Designing a nanobody against a HicB-like antitoxin

The target is a HicB-like antitoxin domain protein from Colwelliaceae bacteria, and the binder is a nanobody of 114 residues.

Target sequence: MRFPIVLLFNPEKNDYKITVPDMPGCECRAKTMDMGLNEIIAVIESHLSLLAEYSEDIPKASTFETHVSKMEYRGGVWAVVDIDITPFLGKSHKINVTLPELLIKKIDERVATDAEHKTRSGFLATAAINELKNQL

Starting nanobody: QVQLQESGGGLVQAGGSLRLSCAASGSILSNERVGWYRQAPGKQREFVAISGGGGKVYAGSVKGRFTISRDNAKNTVYLQMNSLEPEDTAVYYCNVYIQGIFYWGQGTQVTVSA

Predicted complex (target, then binder):
Amino acid sequence: MRFPIVLLFNPEKNDYKITVPDMPGCECRAKTMDMGLNEIIAVIESHLSLLAEYSEDIPKASTFETHVSKMEYRGGVWAVVDIDITPFLGKSHKINVTLPELLIKKIDERVATDAEHKTRSGFLATAAINELKNQL
Amino acid sequence: QVQLQESGGGLVQAGGSLRLSCAASGSILSNERVGWYRQAPGKQREFVAISGGGGKVYAGSVKGRFTISRDNAKNTVYLQMNSLEPEDTAVYYCNVYIQGIFYWGQGTQVTVSA
Repeated sequence: MRFPIVLLFNPEKNDYKITVPDMPGCECRAKTMDMGLNEIIAVIESHLSLLAEYSEDIPKASTFETHVSKMEYRGGVWAVVDIDITPFLGKSHKINVTLPELLIKKIDERVATDAEHKTRSGFLATAAINELKNQL
Repeated sequence: QVQLQESGGGLVQAGGSLRLSCAASGSILSNERVGWYRQAPGKQREFVAISGGGGKVYAGSVKGRFTISRDNAKNTVYLQMNSLEPEDTAVYYCNVYIQGIFYWGQGTQVTVSA
């Protein structure tokens, strides 16, 4: 899922504030943009983990075009964070599924060579999320 | 002591695509930050893409057109660049952040003609 982020320099504190407009309260501060960009992924993951702990929904992602004209973000540097939200969709449950043997083999081969899909279950969850995004 | 070597740059027409590669001499851990930066003539070096943890960050100017990826088995970082524009003309640098130290490559030239 893709979320816009904005980095704003604060001359009074001589640092950068990184804000996620779609996640109120999800922010961090860093001395440089590079440090902030390296930290914001973990900050977002921690924020989403907290929401999942309290059974809150994943925030809807907007486009940065929705926010770029807002006065509070004037002068900011915009970026997009692509986060794997699968870990934050709630408590996992074991289910039994039946798949064609060749399909299982292809999934297992992909999982063994692709760092993005770490397990068979992770592959299936990612595929289900992609299908549910209403791509026609 | 990580050494980085970029490759895959060159001349391409607007609307075209290129894939940059960055070979690392050491191991790249899945939780290490790897990134791509670029510097156009007369401009400051600017952030393009970062990968680390469960996420990726893209500069607003390249969102939807560029994709960072990595192959940890090959110790290689990639930047897939699609829908290239003349404004993307720059020297592209890869970097890794390991144990508090940034390691930089020497860069590869990308030139996008109108």

The site on the target includes a helical stretch from D34 to E45, a strand from A79 to I83, and a loop bearing D84 and F88. Numbering is sequential along each chain and follows no antibody scheme. All structures and binding effects here are computed, not measured. Each trial is compared with the parent sequence, the best design so far.

What happens with R to I at position 33 in CDR1 and G to I at position 55 in CDR2? The variant ranks far worse and has no reliable pose. Binder R33 hydrogen-bonds to the backbone of target N38, which an isoleucine side chain cannot do, though added bulk at 55 may also matter.

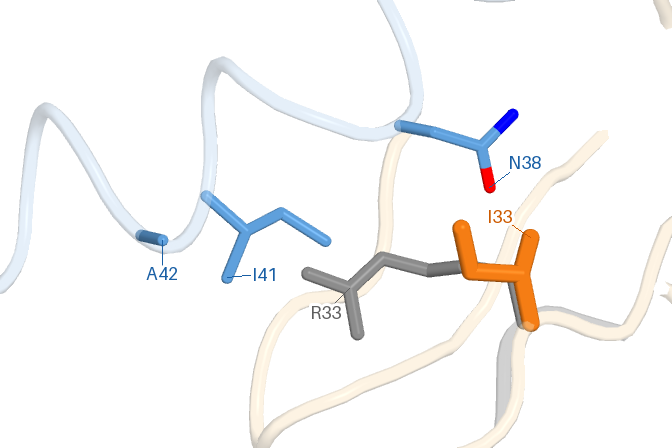
R to I at position 33, overlaid on the parent's pose near target N38, I41 and A42, with the old side chain gray, the new orange and the target blue. In every panel, a dashed line is a polar contact in that particular model; the text follows the consensus of the predictions, so the two can differ.

What about G to S at position 54 and V to I at position 57, both in CDR2? The pair is predicted to bind much more tightly and becomes the parent sequence. Serine keeps the backbone bonds to target E45 and D84 and adds a side-chain bond to E45. Isoleucine still rests on target I41 and V81 but also reaches L37, plausibly filling this hydrophobic patch better. Binder Y97 and F102 gain packing, while backbone bonds to target W78 and V80 disappear. Neither mutation can be credited alone.

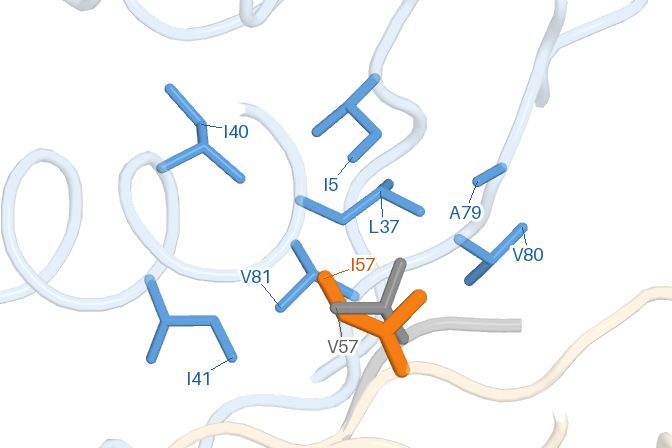
V to I at position 57, among target L37, I41 and V81.

How do G to L at position 53 and I to P at position 57 fare? The predicted effect is strongly negative, and no dependable pose emerges. Proline probably cannot match isoleucine's reach into the hydrophobic patch, and leucine may strain the glycine-rich loop.

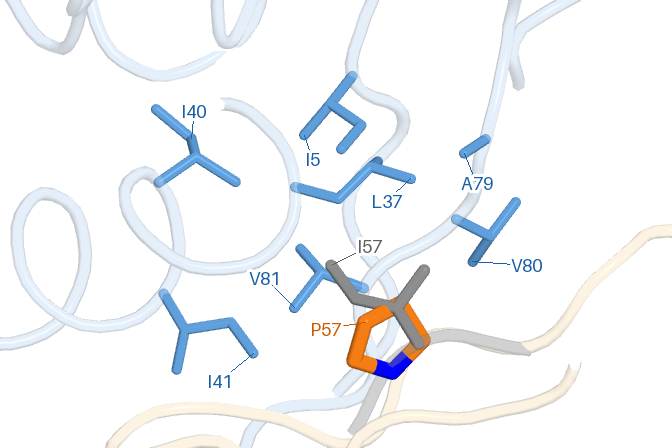
I to P at position 57, overlaid on the parent's pose near target L37, I41 and V81.

What follows from Y to N at position 97 and G to N at position 100, in CDR3? The variant ranks worse. Tyrosine lies against target M35, N38 and E39 and hydrogen-bonds to E39, whereas the shorter asparagine retains only N38. Binder N100 finds no lasting partner, and the pose moves.

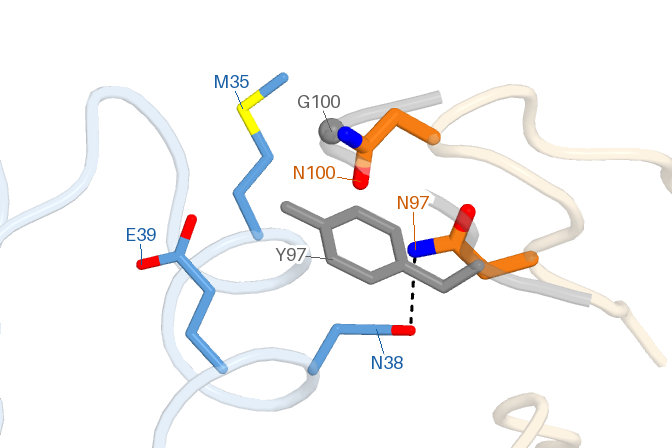
Y to N at position 97 and G to N at position 100, beside target M35, N38 and E39.

What do R to N at position 33 and I to L at position 57 do? They are predicted to destabilize the complex greatly, leaving its pose uncertain. Asparagine may be too short to reach the backbone of target N38, and leucine branches differently from isoleucine. Either could be responsible.

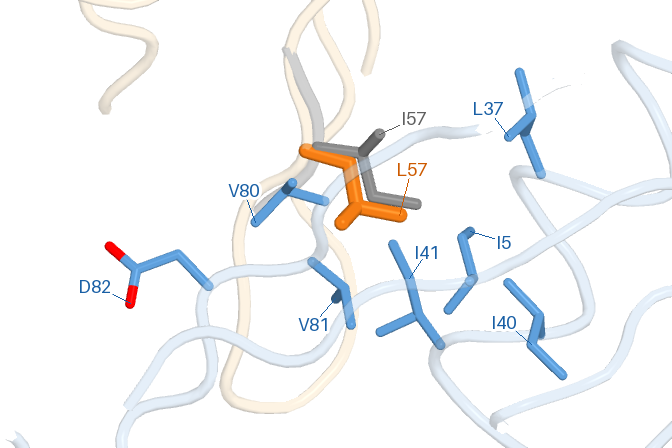
I to L at position 57, overlaid on the parent's pose near target L37, I41 and V81.

What comes of G to S at position 55 and Y to S at position 58, in CDR2? They are expected to reduce affinity sharply. The nanobody docks differently: position 55 leaves target I41 and E45 to hydrogen-bond with H47, and position 58 grazes target E56 instead of V80. The new bond apparently does not make up for leaving the original arrangement.

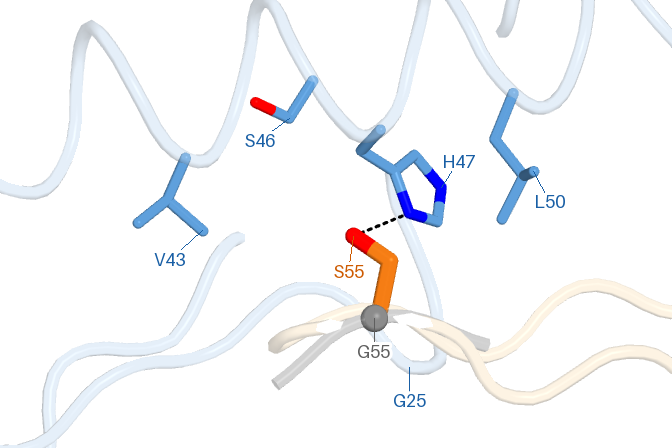
G to S at position 55, near target S46, H47 and L50, with the old binder overlaid on the new pose.

What about G to N at position 53 alone? It is expected to enhance affinity and is carried into the parent sequence. Glycine only brushes target E45, while asparagine bonds to it through its backbone. Binder R33 now also packs against target I41 and A42, and binder S54 gains target F88 while losing its side-chain bond to E45 and its packing on D84. The benefit may come from a better-seated loop more than from the amide itself.

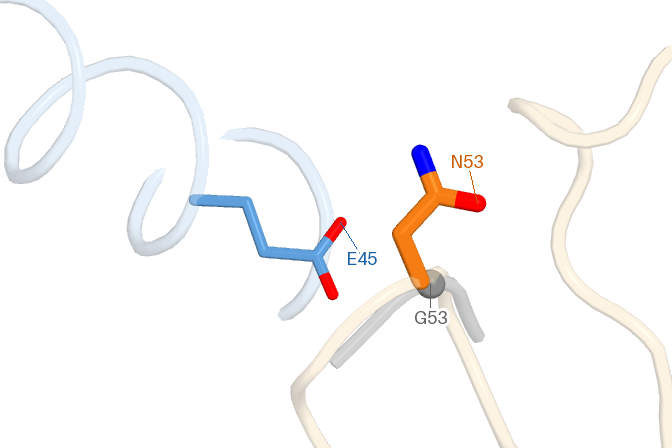
G to N at position 53, beside target E45.

How does G to V at position 52, also in CDR2, compare? It ranks much worse. Like glycine, valine hardly meets target I41, but the pose shifts and binder R33 loses its bond to target N38 and its packing on I41 and A42. There seems to be little room for a branched side chain here.

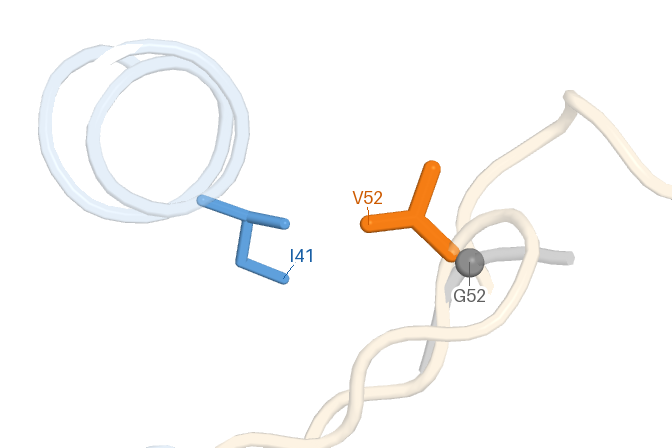
G to V at position 52, near target I41, with the old binder overlaid on the new pose.

What is the effect of Y to D at position 97? The model predicts far weaker binding and cannot place the nanobody reliably. Aspartate removes the ring that covers target M35 and N38 and would put a negative charge near target E39, a likely source of repulsion.

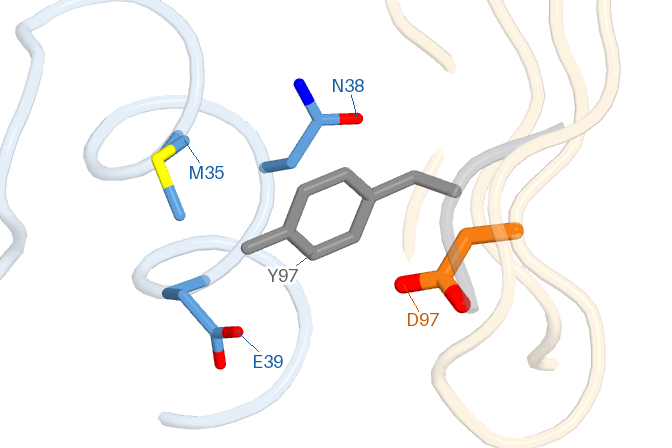
Y to D at position 97, overlaid on the parent's pose near target M35, N38 and E39.

And I to V at position 50, in CDR2? The predicted effect is large and negative. Isoleucine touches target L37, N38 and I41, but valine, a carbon shorter, keeps only L37. Binder N53 and S54 also lose their backbone bonds to target E45, and gains elsewhere, including a bond from binder Y37 to target D34, apparently do not compensate.

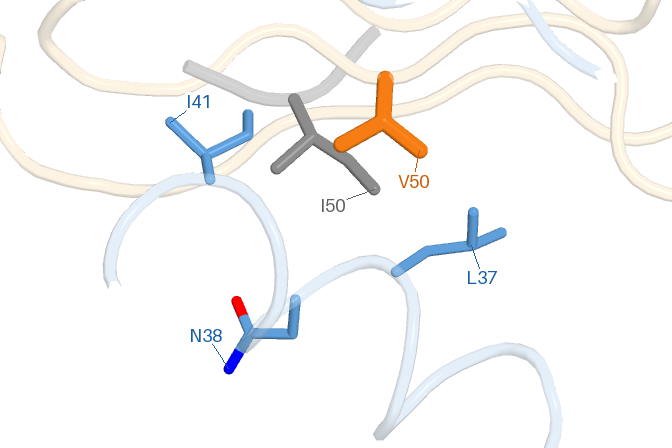
I to V at position 50, beside target L37, N38 and I41.

What does R to Q at position 33 do? It is predicted to destabilize the complex severely, with no trustworthy pose. Glutamine can donate hydrogen bonds, but it is neutral and shorter, so it may be unable to bond to the backbone of target N38 while lying along I41 and A42.

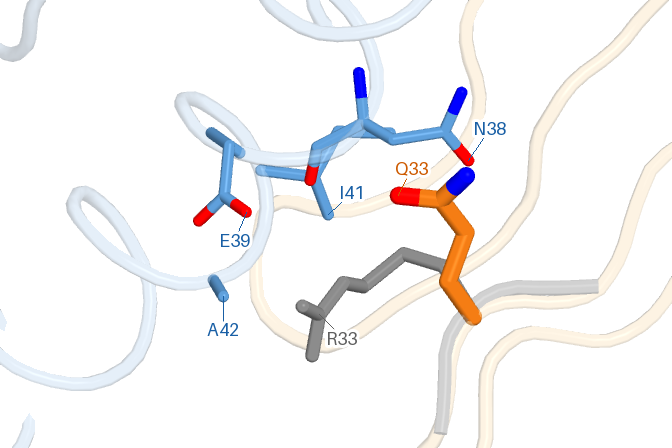
R to Q at position 33, overlaid on the parent's pose near target N38, I41 and A42.

How about I to W at position 57 with Y to M at position 97? This pair ranks far worse and yields no settled pose. Tryptophan may overfill the patch at target L37, I41 and V81, while methionine lacks tyrosine's hydroxyl for bonding to target E39.

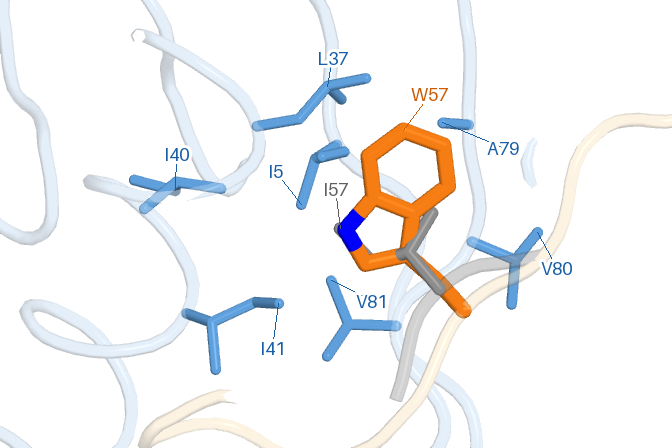
I to W at position 57, overlaid on the parent's pose near target L37, I41 and V81.

What results from R to V at position 33 and S to A at position 54? Affinity is expected to fall steeply, and the pose is unresolved. Valine lacks arginine's reach and side-chain donors. Binder S54 bonds to target E45 and D84 through its backbone, which alanine shares, so position 33 is the likelier cause.

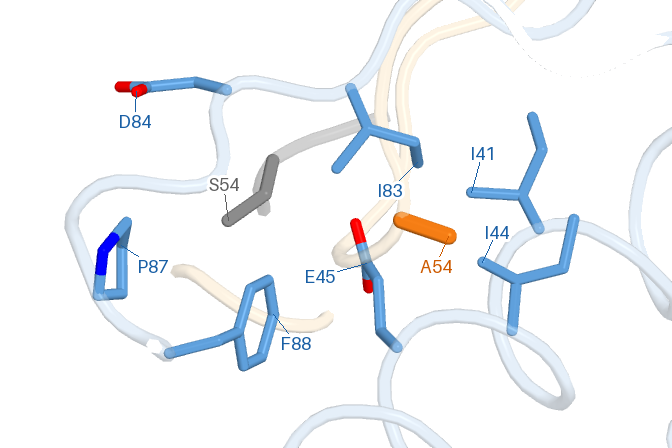
S to A at position 54, overlaid on the parent's pose near target E45, D84 and F88.

What about S to T at position 54 and G to A at position 100? The variant is predicted to bind much more weakly, without a credible pose. Each mutation adds a methyl group. Threonine might crowd target E45 and F88, and alanine might alter the CDR3 turn, but the contacts do not settle this.

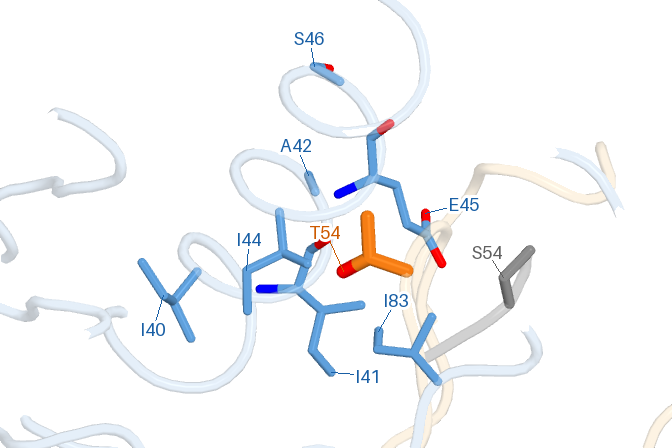
S to T at position 54, overlaid on the parent's pose near target I41, E45 and I83.

How does R to H at position 33 fare? It ranks far below the parent sequence, with no reliable placement. Histidine's short, mostly neutral ring seems a poor substitute for a long, charged chain running along target N38, I41 and A42.

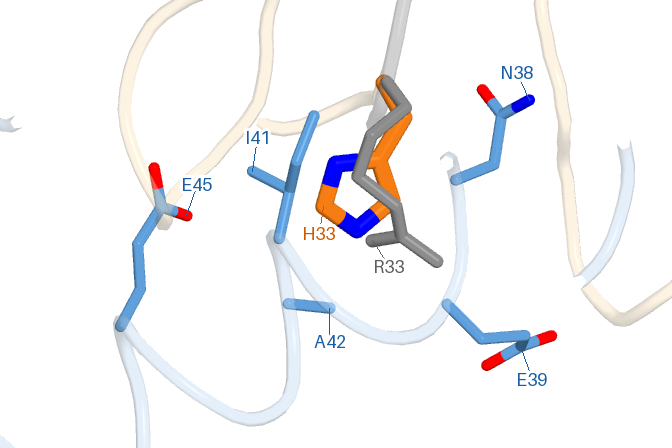
R to H at position 33, overlaid on the parent's pose near target N38, I41 and A42.

What happens with F to Y at position 102, in CDR3? A large loss of affinity is predicted, and the pose becomes uncertain. Phenylalanine rests on target D34 and M35. The added hydroxyl may not fit there, though no dependable structure shows why.

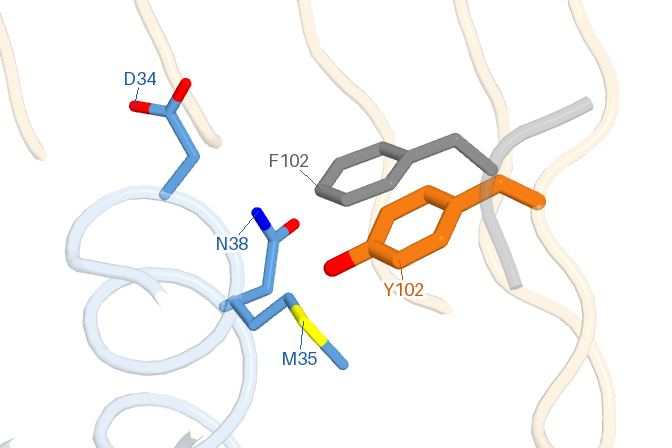
F to Y at position 102, overlaid on the parent's pose near target D34, M35 and N38.

What do S to A at position 54 and K to R at position 56 do in CDR2? The variant ranks about the same, and the parent sequence stays. Alanine keeps serine's backbone bonds to target E45 and D84 and its packing on E45 and F88. Arginine keeps lysine's backbone bond to target D82. The serine hydroxyl therefore looks dispensable in this setting.

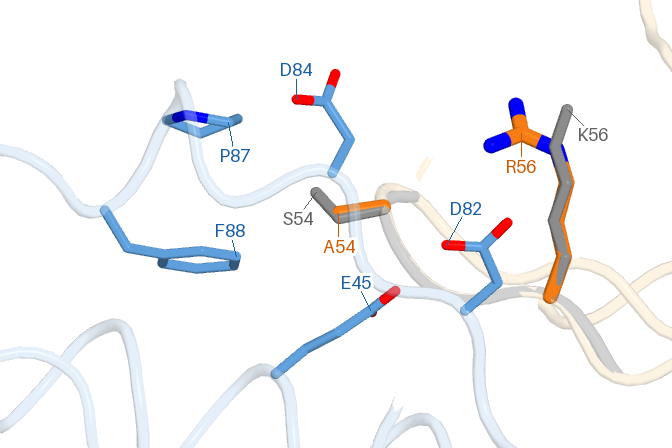
S to A at position 54 and K to R at position 56, near target E45, D82, D84 and F88.

The best design overall carries G to N at position 53, G to S at position 54 and V to I at position 57. It ranks far better than the start, and its interface is predicted with confidence.

Final nanobody: QVQLQESGGGLVQAGGSLRLSCAASGSILSNERVGWYRQAPGKQREFVAISGNSGKIYAGSVKGRFTISRDNAKNTVYLQMNSLEPEDTAVYYCNVYIQGIFYWGQGTQVTVSA

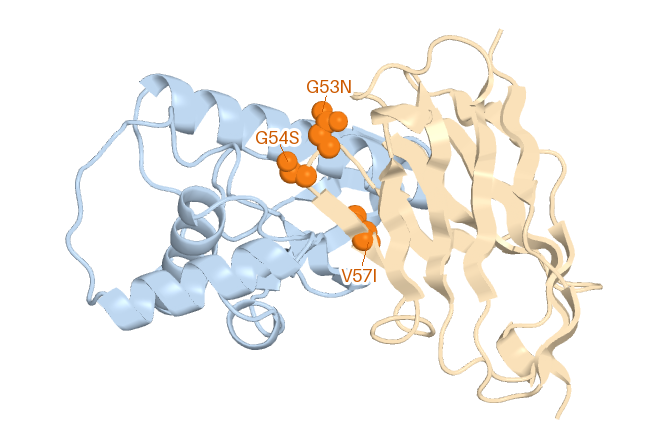
The final complex, with the target pale blue, the binder pale orange and the side chains that differ from the start as orange spheres.

What does this target want from a binder? Along the target's helix, the predictions favor long, charged arginine at binder position 33, tyrosine at 97 to reach target E39, and phenylalanine at 102 over target D34 and M35. For the hydrophobic patch around target L37, I41 and V81, they favor isoleucine at binder positions 50 and 57, although 57 is never changed alone.

They also favor a compact CDR2 whose backbone bonds to target E45, D82 and D84: glycine at 52 and probably 55, asparagine at 53, serine or alanine at 54, and lysine or arginine at 56. They argue against replacing arginine at 33, shortening the side chain at 50, adding bulk at 52, placing an acid at 97 or adding a hydroxyl at 102.